Target, a single-stranded DNA-binding protein from Lactobacillaceae: MKKNKRTALQKLGTDQRFHFYGEFKKYGFKYTDYYKKHAVPTILLLNIKLLSNDNTIFITDHLWFNLTKGFKQLGLLHVGDKISFNGRVDSYTKGYLRTDKDYDIVRPTKIKLEEQIVRPEWYLEENWKICNCIYDMYFTDYQTRGIMKPYRHY

Starting design, a 92-residue minibinder: MSEEELAALLSKEEVDEVGKDLFDFVISNRGPPEIEDIIEMLEDKAEKSKNPRAKALYRRLLEIAKKYASKGADEEEVFDRAMALIDRLKRR

Here is the predicted structure of the unmutated complex.
């Protein structure tokens, strides 16, 4: 049985920062409490690769990140937009039972659109407004899942 | 087991306990866990929970997770679909 899915990240170690590449798939949001009082926006990148000298090395098929200022400054991304960033590998224990160890990329910096593509600005700064905006972007999808707008009275 | 049968079987407190367990598992990771991790967690709970009513709910959550995983849903959707059942059972 495989103990984790991101062995390529495991091999990099946790002591230094590397240059990565991914492709925008979608925005999202996650609740930070069970009673759904707070949500934070997220972003999904696919096809994560390490950029090293003259080569690209496949790392993992996807990773989620918090939608931080660095990602927002790229504008409202389109599916397939190519993004580069620097980051450090970190390990974590999965779930409540701490059954398996896995890896992600943390503290992404120097976040850039590949090619000189200009996207419409993220005009919203507050997390609650952004989360509602993301819900509206994917309204039909969220509605079919039975998800309500995260900040209903706003 | 059908959603109606589960609603008759479990108290709201039992539903809430299962829902919190799933939520805590997902939020304790730095993003949604991999779909396979969600499925493994639900399989473990369906097998090992001592409360047979909770086991039934975990089995239904597992069915939902597997259904949407087979349709190509991402981790966000799989979690949302599972939690939607929890939310509906709590509203009854």
């Amino acid at each position: 049985m495989k103990k984790n899915k991101r062995t390529a990240l495991q091999k990099l170690g946790t002591d230094q920062r590397f240059h990565f590449y991914g492709e925008f798939k979608k925005y999202g949001f996650k609740y930070t409490d069970y009673y759904k009082k707070h949500a934070v926006p997220t972003i999904l990148l696919l096809n994560i690769k390490l950029l090293s000298n003259d080569n690209t090395i496949f790392i993992t098929d996807h990773l989620w990140f918090n939608l931080t200022k660095g990602f927002k400054q790229l504008g409202l991304l389109h599916v397939g937009d190519k993004i580069s960033f620097n980051g450090r590998v970190d390990s974590y224990t999965k779930g409540y039972l701490r059954t398996d160890k896995d890896y992600d990329i943390v503290r992404p910096t120097k976040i850039k659109l590949e090619e000189q593509i200009v996207r419409p600005e993220w005009y919203l700064e507050e997390n609650w407004k952004i989360c509602n905006c993301i819900y509206d972007m994917y309204f039909t999808d969220y509605q079919t899942r039975g998800i309500m707008k995260p900040y209903r009275h706003y | 087991m059908s959603e109606e049968e589960l609603a008759a079987l479990l108290s709201k407190e039992e539903v809430d306990e299962v829902g919190k367990d799933l939520f805590d598992f997902v939020i304790s990771n730095r993003g949604p866990p991999e779909i396979e991790d969600i499925i493994e967690m639900l399989e473990d709970k369906a097998e090992k929970s001592k409360n047979p009513r909770a086991k039934a709910l975990y089995r239904r959550l597992l069915e939902i997770a597997k259904k949407y995983a087979s349709k190509g849903a991402d981790e966000e959707e799989v979690f949302d679909r599972a939690m939607a059942l929890i939310d509906r059972l709590k509203r009854r």

The site combined exposed aromatic rings with many basic side chains. The target's strands presented His62, Trp64 and Tyr92, its loops carried Tyr34 and Tyr96, and a helix supplied Arg145. From binder helix 2, Asp16, Lys20 and Phe23 gathered around target Tyr34. In the following binder loop, Arg30 paired with target Asp90, while the acidic residues of binder helix 5 faced target His62, Trp64 and Arg145.

All structures and binding effects here were model predictions, and experiments might show otherwise.

## Mutant 1: positions 16, 23 and 36

With Asp16 to Tyr, Phe23 to Tyr and Glu36 to Trp, predicted recognition of the target was far poorer than in the starting design. Binder Asp16 had hydrogen-bonded to target Tyr34, Phe23 had lain along target residues Tyr31 through Tyr34, and Glu36 had formed a salt bridge with target Lys5. The mutant could not be placed reliably, so its contacts were unknown. Trading carboxylates for bulky rings may have cost polar contacts, but no single swap could be blamed. The starting design remained the parent sequence, the one on which new swaps were made.

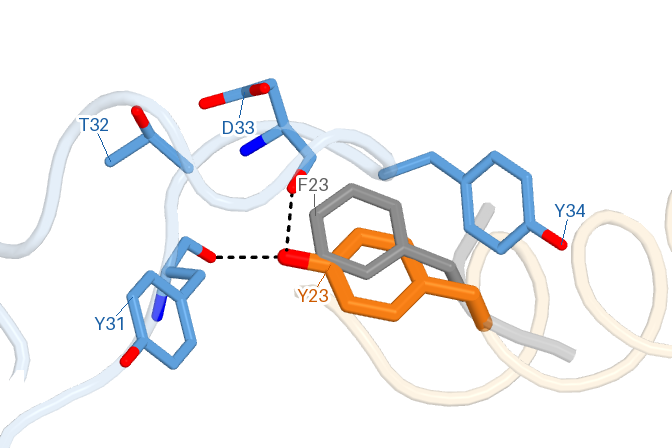
Binder Phe23 to Tyr beside target Tyr31, Thr32, Asp33 and Tyr34, with the old side chain gray, the new one orange and target residues blue. Dashes in these pictures mark polar contacts in a single prediction; some don't hold up in repeat predictions, and the text doesn't count them.

## Mutant 2: positions 34 and 77

The prediction for Glu34 to Lys with Glu77 to Asp was much weaker binding. In the parent sequence, loop residue Glu34 had paired with target Arg6, although it also lay near target Asp102, and Glu77 in helix 5 had rested against target Arg145. No dependable complex emerged. A lysine might have been repelled by Arg6, or the shorter aspartate might have fitted less well. Both swaps were dropped.

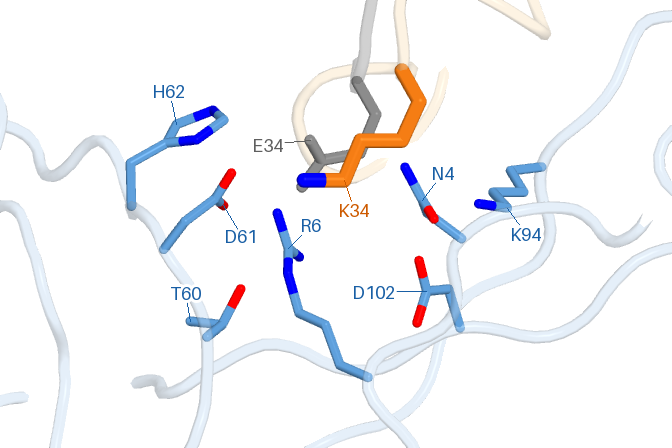
Binder Glu34 to Lys, with target residues including Arg6, Lys94 and Asp102.

## Mutant 3: position 74

For the Asp74 to Arg mutant, modelled binding improved. This binder loop residue gave up a salt bridge with target Lys26 and instead lay against target Leu44 and His62. Arginine's long hydrocarbon stem and flat charged tip offer surface that aspartate lacks, which plausibly suited this patch.

Elsewhere, the backbone of binder Pro32 gained a hydrogen bond to target Tyr92, while binder Glu76 lost its polar links to target Lys26, Phe29 and Tyr142. Despite those losses, the mutant became the parent sequence.

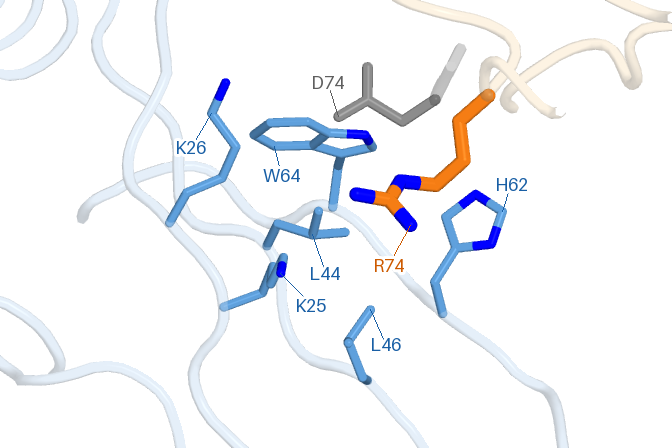
Binder Asp74 to Arg, with target residues including Lys26, Leu44 and His62.

## Mutant 4: position 75

The binder carrying Glu75 to Tyr fell far below the parent sequence in predicted binding. In helix 5, the glutamate had both leaned on target His62 and hydrogen-bonded to it. With tyrosine there was no trustworthy arrangement to inspect, but a rigid, neutral ring presumably could not stand in for a flexible carboxylate. Glu75 was retained.

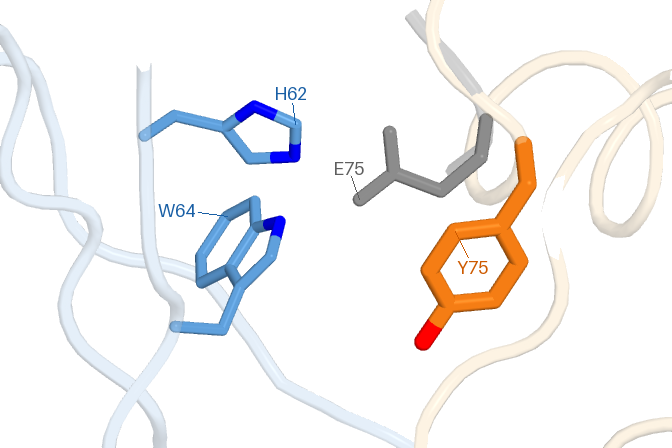
Binder Glu75 to Tyr beside target His62 and Trp64.

## Mutant 5: positions 40 and 77

Glu40 to Lys and Glu77 to Lys were evaluated together, and the result was computed to be a far looser binder. In helix 3, Lys40 removed an acid from near target Asp100 but only grazed target Tyr96. Binder Glu77 had formed a salt bridge with target Arg145 in this parent sequence, whereas Lys77 found no lasting partner. Binder Arg74 also slipped off target His62. Placing a positive charge near Arg145 was a likely cost, though not one tested alone. Neither swap was kept.

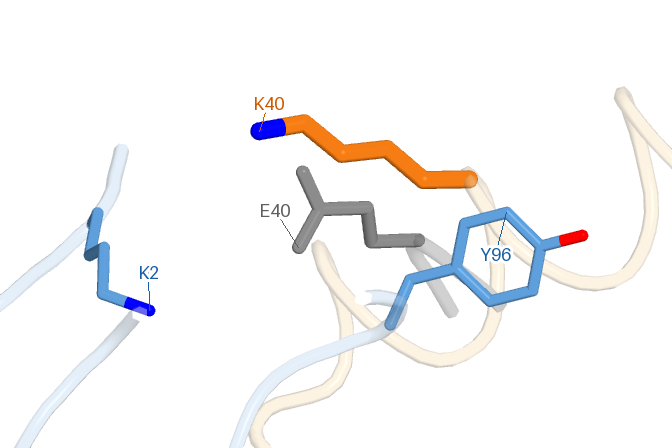
Binder Glu40 to Lys with target Lys2 and Tyr96.

## Mutant 6: position 75

In the Glu75 to Asp mutant, predicted recognition was poorer than in the parent sequence. Binder Asp75 lost the hold on target His62 and merely brushed target Trp64. Farther away, binder Phe25 left target Gly95 and binder Glu34 lost its salt bridge with target Arg6, although binder Asp37 gained a hydrogen bond to the Gly95 backbone. Aspartate keeps the charge but is one methylene shorter, which suggested that reach mattered here. The glutamate stayed.

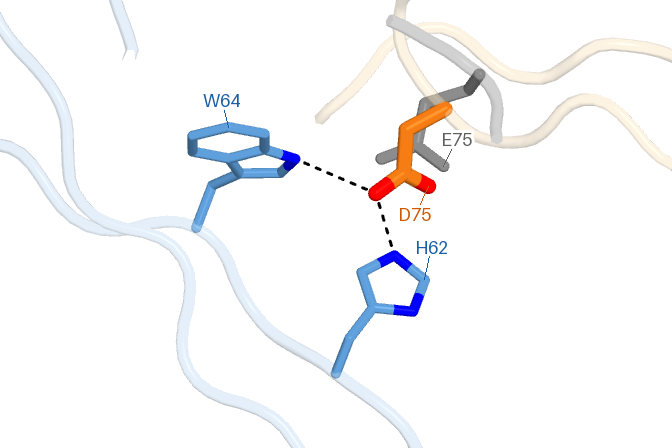
Binder Glu75 to Asp beside target His62 and Trp64.

## Mutant 7: positions 23, 30 and 90

Phe23 to Ala, Arg30 to Asp and Lys90 to Arg were together predicted to weaken binding greatly. No reliable complex was obtained, leaving only the old contacts as a guide. Alanine removed the binder ring that had covered target Tyr31 through Tyr34, and Asp30 put an acid where arginine had paired with target Asp90. Either seemed a likelier cause than the conservative swap at binder Lys90, which had scarcely reached target Tyr34. All three were discarded.

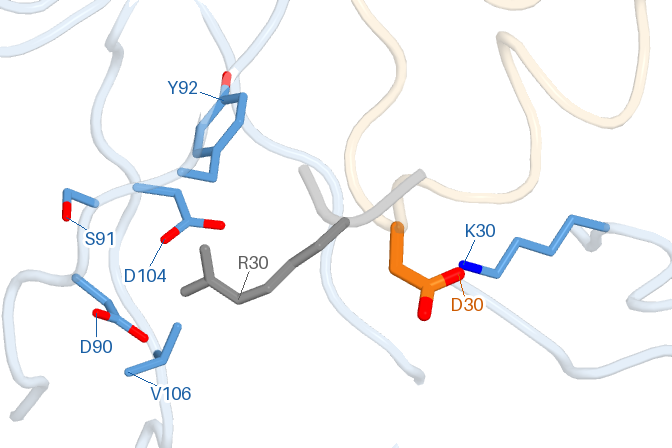
Binder Arg30 to Asp, laid onto the pose of the parent sequence, near target Asp90, Tyr92 and Asp104.

## Mutant 8: positions 40 and 76

For the mutant with Glu40 to Tyr and Glu76 to Asp, computed binding improved. Binder Glu40 had sat near the like-charged target Asp100, whereas Tyr40 settled against target Tyr96. In helix 5, Asp76 gave up glutamate's hydrogen bond to target Trp64 but stayed against the ring and gained a salt bridge with target Arg145. Binder Asp80 also came to rest on that arginine.

Aromatic contact, relief of repulsion and the new charge pair could each have helped, and their shares could not be separated. Both swaps entered the parent sequence.

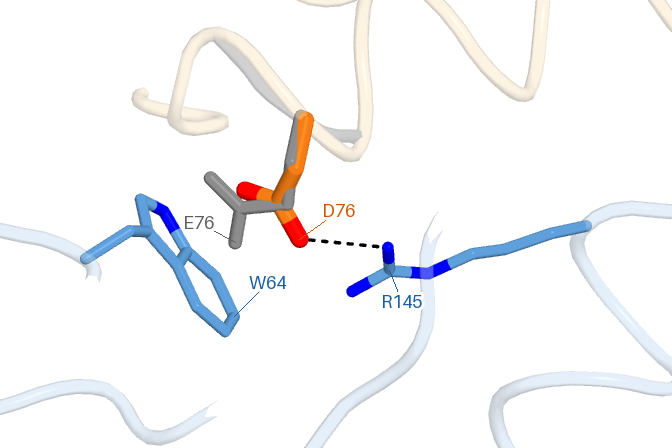
Binder Glu76 to Asp with target Trp64 and Arg145.

## Mutant 9: positions 20 and 30

The binder carrying Lys20 to Gln and Arg30 to Val was predicted to underperform the parent sequence by a wide margin. Gln20 still met target Tyr34 but lost lysine's packing and hydrogen bond with target Tyr35. Val30 likewise stayed against target Tyr92 but could not form the salt bridge to target Asp90. New contacts elsewhere, including a hydrogen bond from binder Lys45 to target Tyr96, apparently did not compensate, and both long basic residues were retained.

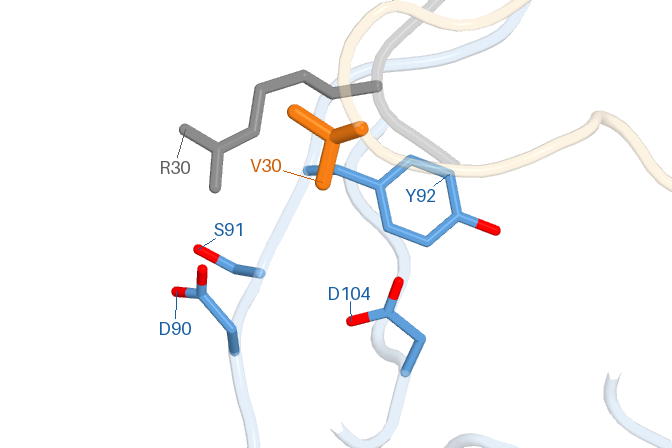
Binder Arg30 to Val beside target Asp90, Ser91, Tyr92 and Asp104.

## Mutant 10: positions 7, 15 and 31

Next came Ala7 to Gly, Val15 to Met and Gly31 to Asn, which gave a tighter predicted binder than the parent sequence. Position 7 in helix 1 made no lasting contact before or after, and position 15 in helix 2 only skimmed target Tyr34 with either residue. The visible change lay in the binder loop. Gly31 had hardly met target Tyr92 and Asp104, but Asn31 hydrogen-bonded to the backbone of target Trp64, and neighbouring Pro32 settled on that same residue. This made Asn31 the most plausible contributor, although it was never isolated. All three swaps were carried forward.

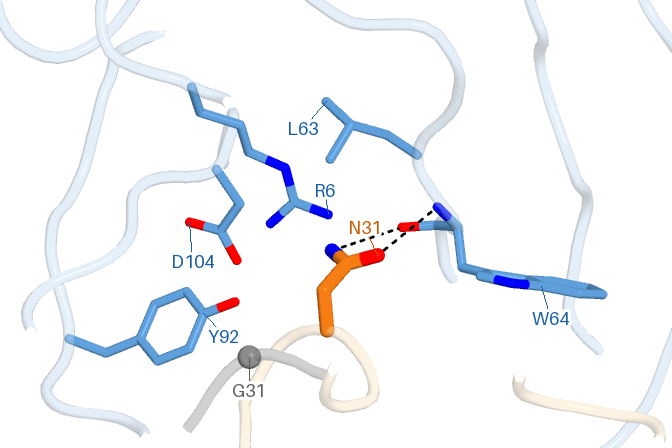
Binder Gly31 to Asn, with target residues including Leu63, Trp64 and Tyr92.

## Mutant 11: positions 77 and 90

With Glu77 to Asp and Lys90 to Leu, modelled recognition was poorer than in the parent sequence. Both helix 5 positions behaved much as before: Asp77 lay against target Arg145 near target Asp141, and Leu90 remained at the fringe of target Tyr34. These contacts did not explain the decline. Elsewhere, binder Asp37 and Arg74 lost contact with target Lys2 and His62, respectively, while binder Asp76 gained a salt bridge with target Lys26. The pair was set aside.

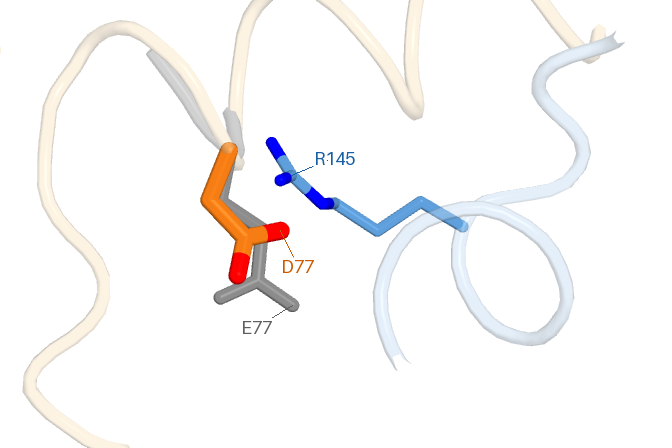
Binder Glu77 to Asp beside target Arg145.

## Mutant 12: positions 28 and 80

The prediction for Ser28 to Glu with Asp80 to Arg was a large loss of binding. Ser28 in helix 2 had hydrogen-bonded to target Arg98. Binder Asp80 had formed a salt bridge with target Arg145 and also touched target Ile147. The mutant's placement was uncertain, but setting one arginine against another offered a reasonable explanation, without excluding a cost from Glu28. The parent sequence stood.

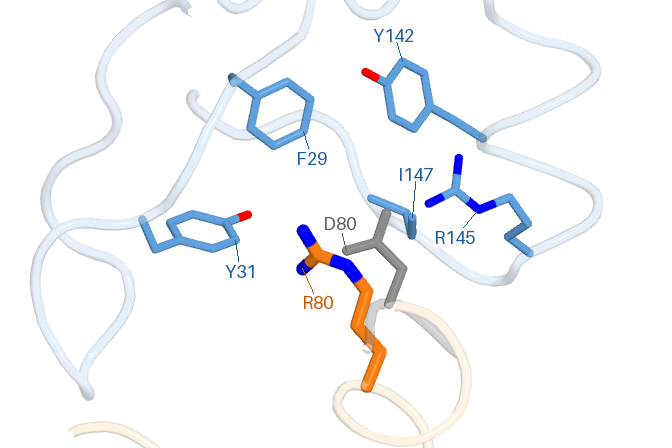
Binder Asp80 to Arg, with target residues including Tyr142, Arg145 and Ile147.

## Mutant 13: positions 31, 45 and 75

For the mutant combining Asn31 to Ser, Lys45 to Arg and Glu75 to Met, expected binding deteriorated sharply. Binder Asn31 had bonded to the backbone of target Trp64, Lys45 in helix 3 had lain on target Tyr96, and Glu75 had bonded to target His62. No credible bound structure was found. Methionine's lack of a carboxylate fitted the earlier losses at position 75, though the other swaps may have contributed. None was adopted.

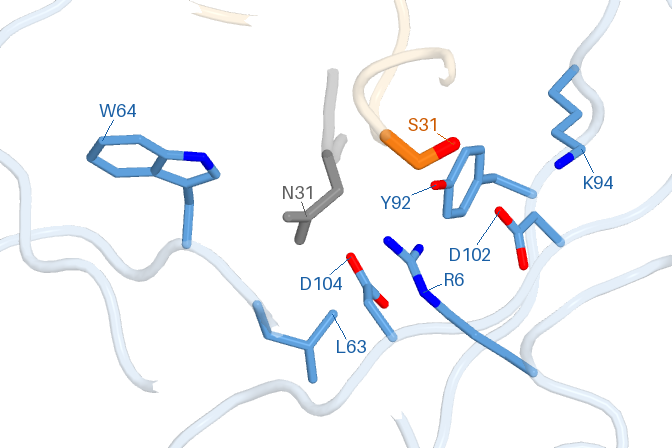
Binder Asn31 to Ser, laid onto the pose of the parent sequence, near target Leu63, Trp64 and Tyr92.

## Mutant 14: positions 29 and 34

The binder carrying Asn29 to Ile and Glu34 to Asp roughly matched the parent sequence in predicted binding. In the binder loop, Ile29 kept contact with target Tyr92 and traded a hydrogen bond to target Arg98 for packing against target Lys94. Asp34 moved its position's salt bridge from target Lys2 to Lys5. The exchanges appeared to balance, and the swaps were not carried forward.

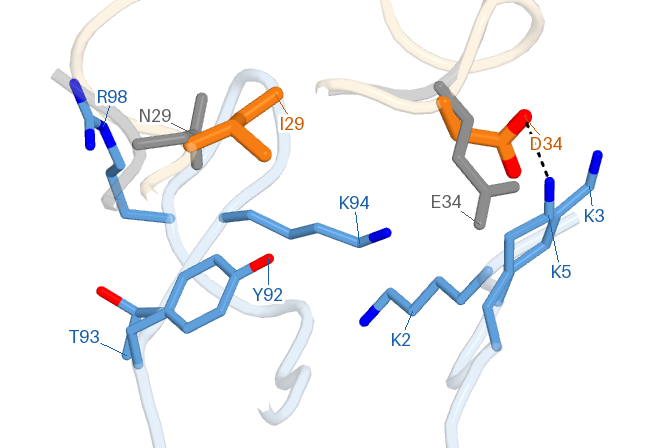
Binder Glu34 to Asp and Asn29 to Ile, with target residues including Lys2, Lys5, Tyr92, Lys94 and Arg98.

## Mutant 15: position 15

Met15 to Leu was evaluated alone and was computed to bind about as tightly as the parent sequence. Either hydrophobic side chain made only glancing contact with target Tyr34, consistent with a peripheral position. Binder Asp37 lost its salt bridge with target Lys2 at no evident cost. Met15 stayed.

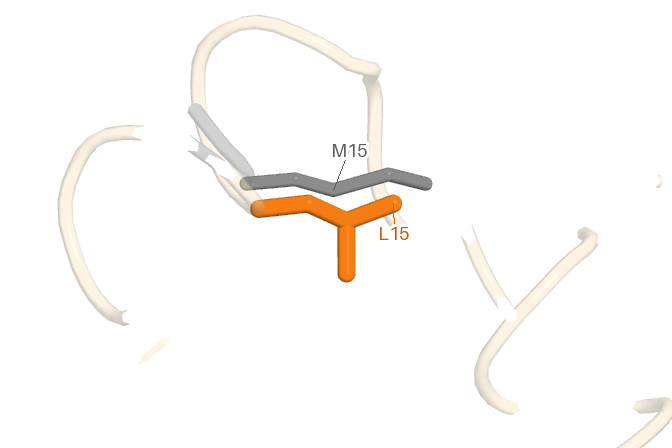
Binder Met15 to Leu, with no target residue near enough to be drawn.

## Mutant 16: position 41

In the Met41 to Phe mutant, predicted recognition was about equal to that of the parent sequence. From binder helix 3, both side chains rested on target Tyr96, so methionine apparently already supplied adequate nonpolar surface. The swap was not kept.

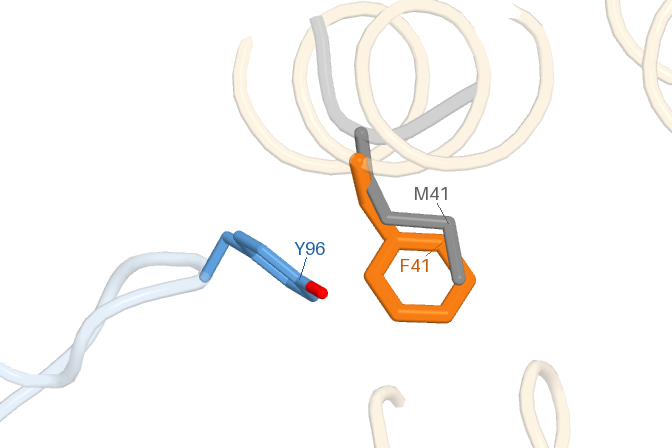
Binder Met41 to Phe beside target Tyr96.

## The resulting design

The best design overall was mutant 10: MSEEELGALLSKEEMDEVGKDLFDFVISNRNPPEIEDIIYMLEDKAEKSKNPRAKALYRRLLEIAKKYASKGAREDEVFDRAMALIDRLKRR

It carried Ala7 to Gly, Val15 to Met, Gly31 to Asn, Glu40 to Tyr, Asp74 to Arg and Glu76 to Asp. Its predicted binding was far better than that of the starting design, and its interface was modelled with confidence.

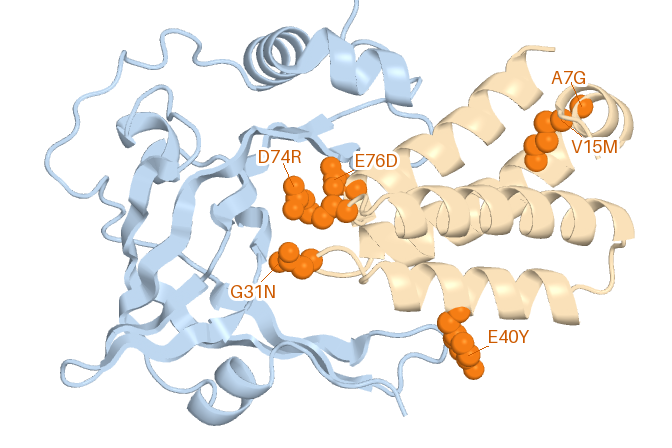
The whole final complex, with the target pale blue, the binder pale orange and side chains that differ from the start as orange spheres.

## What the target wanted

The predictions favored an acidic face on binder helix 5, with glutamate at 75 to reach target His62, and Asp76, Glu77 and Asp80 around target Arg145. Just before that helix, arginine at 74, lying on target Leu44 and His62, was preferred to aspartate. The evidence was firmest at 74 and 75, where swaps were tested singly.

Grouped swaps suggested further preferences: Phe23 and a long, basic Lys20 against the target's Tyr34 region, Arg30 opposite target Asp90, an asparagine at 31 for the backbone of target Trp64, and a tyrosine at 40 against target Tyr96. Binder positions 15 and 41 each tolerated another hydrophobic residue, and 29 and 34 jointly accepted isoleucine and a shorter acid.

The predictions argued against shortening Glu75 or removing its carboxylate. They also disfavored every combination that replaced binder Phe23, Arg30 or Glu77, or put a positive charge at binder position 34 or 80.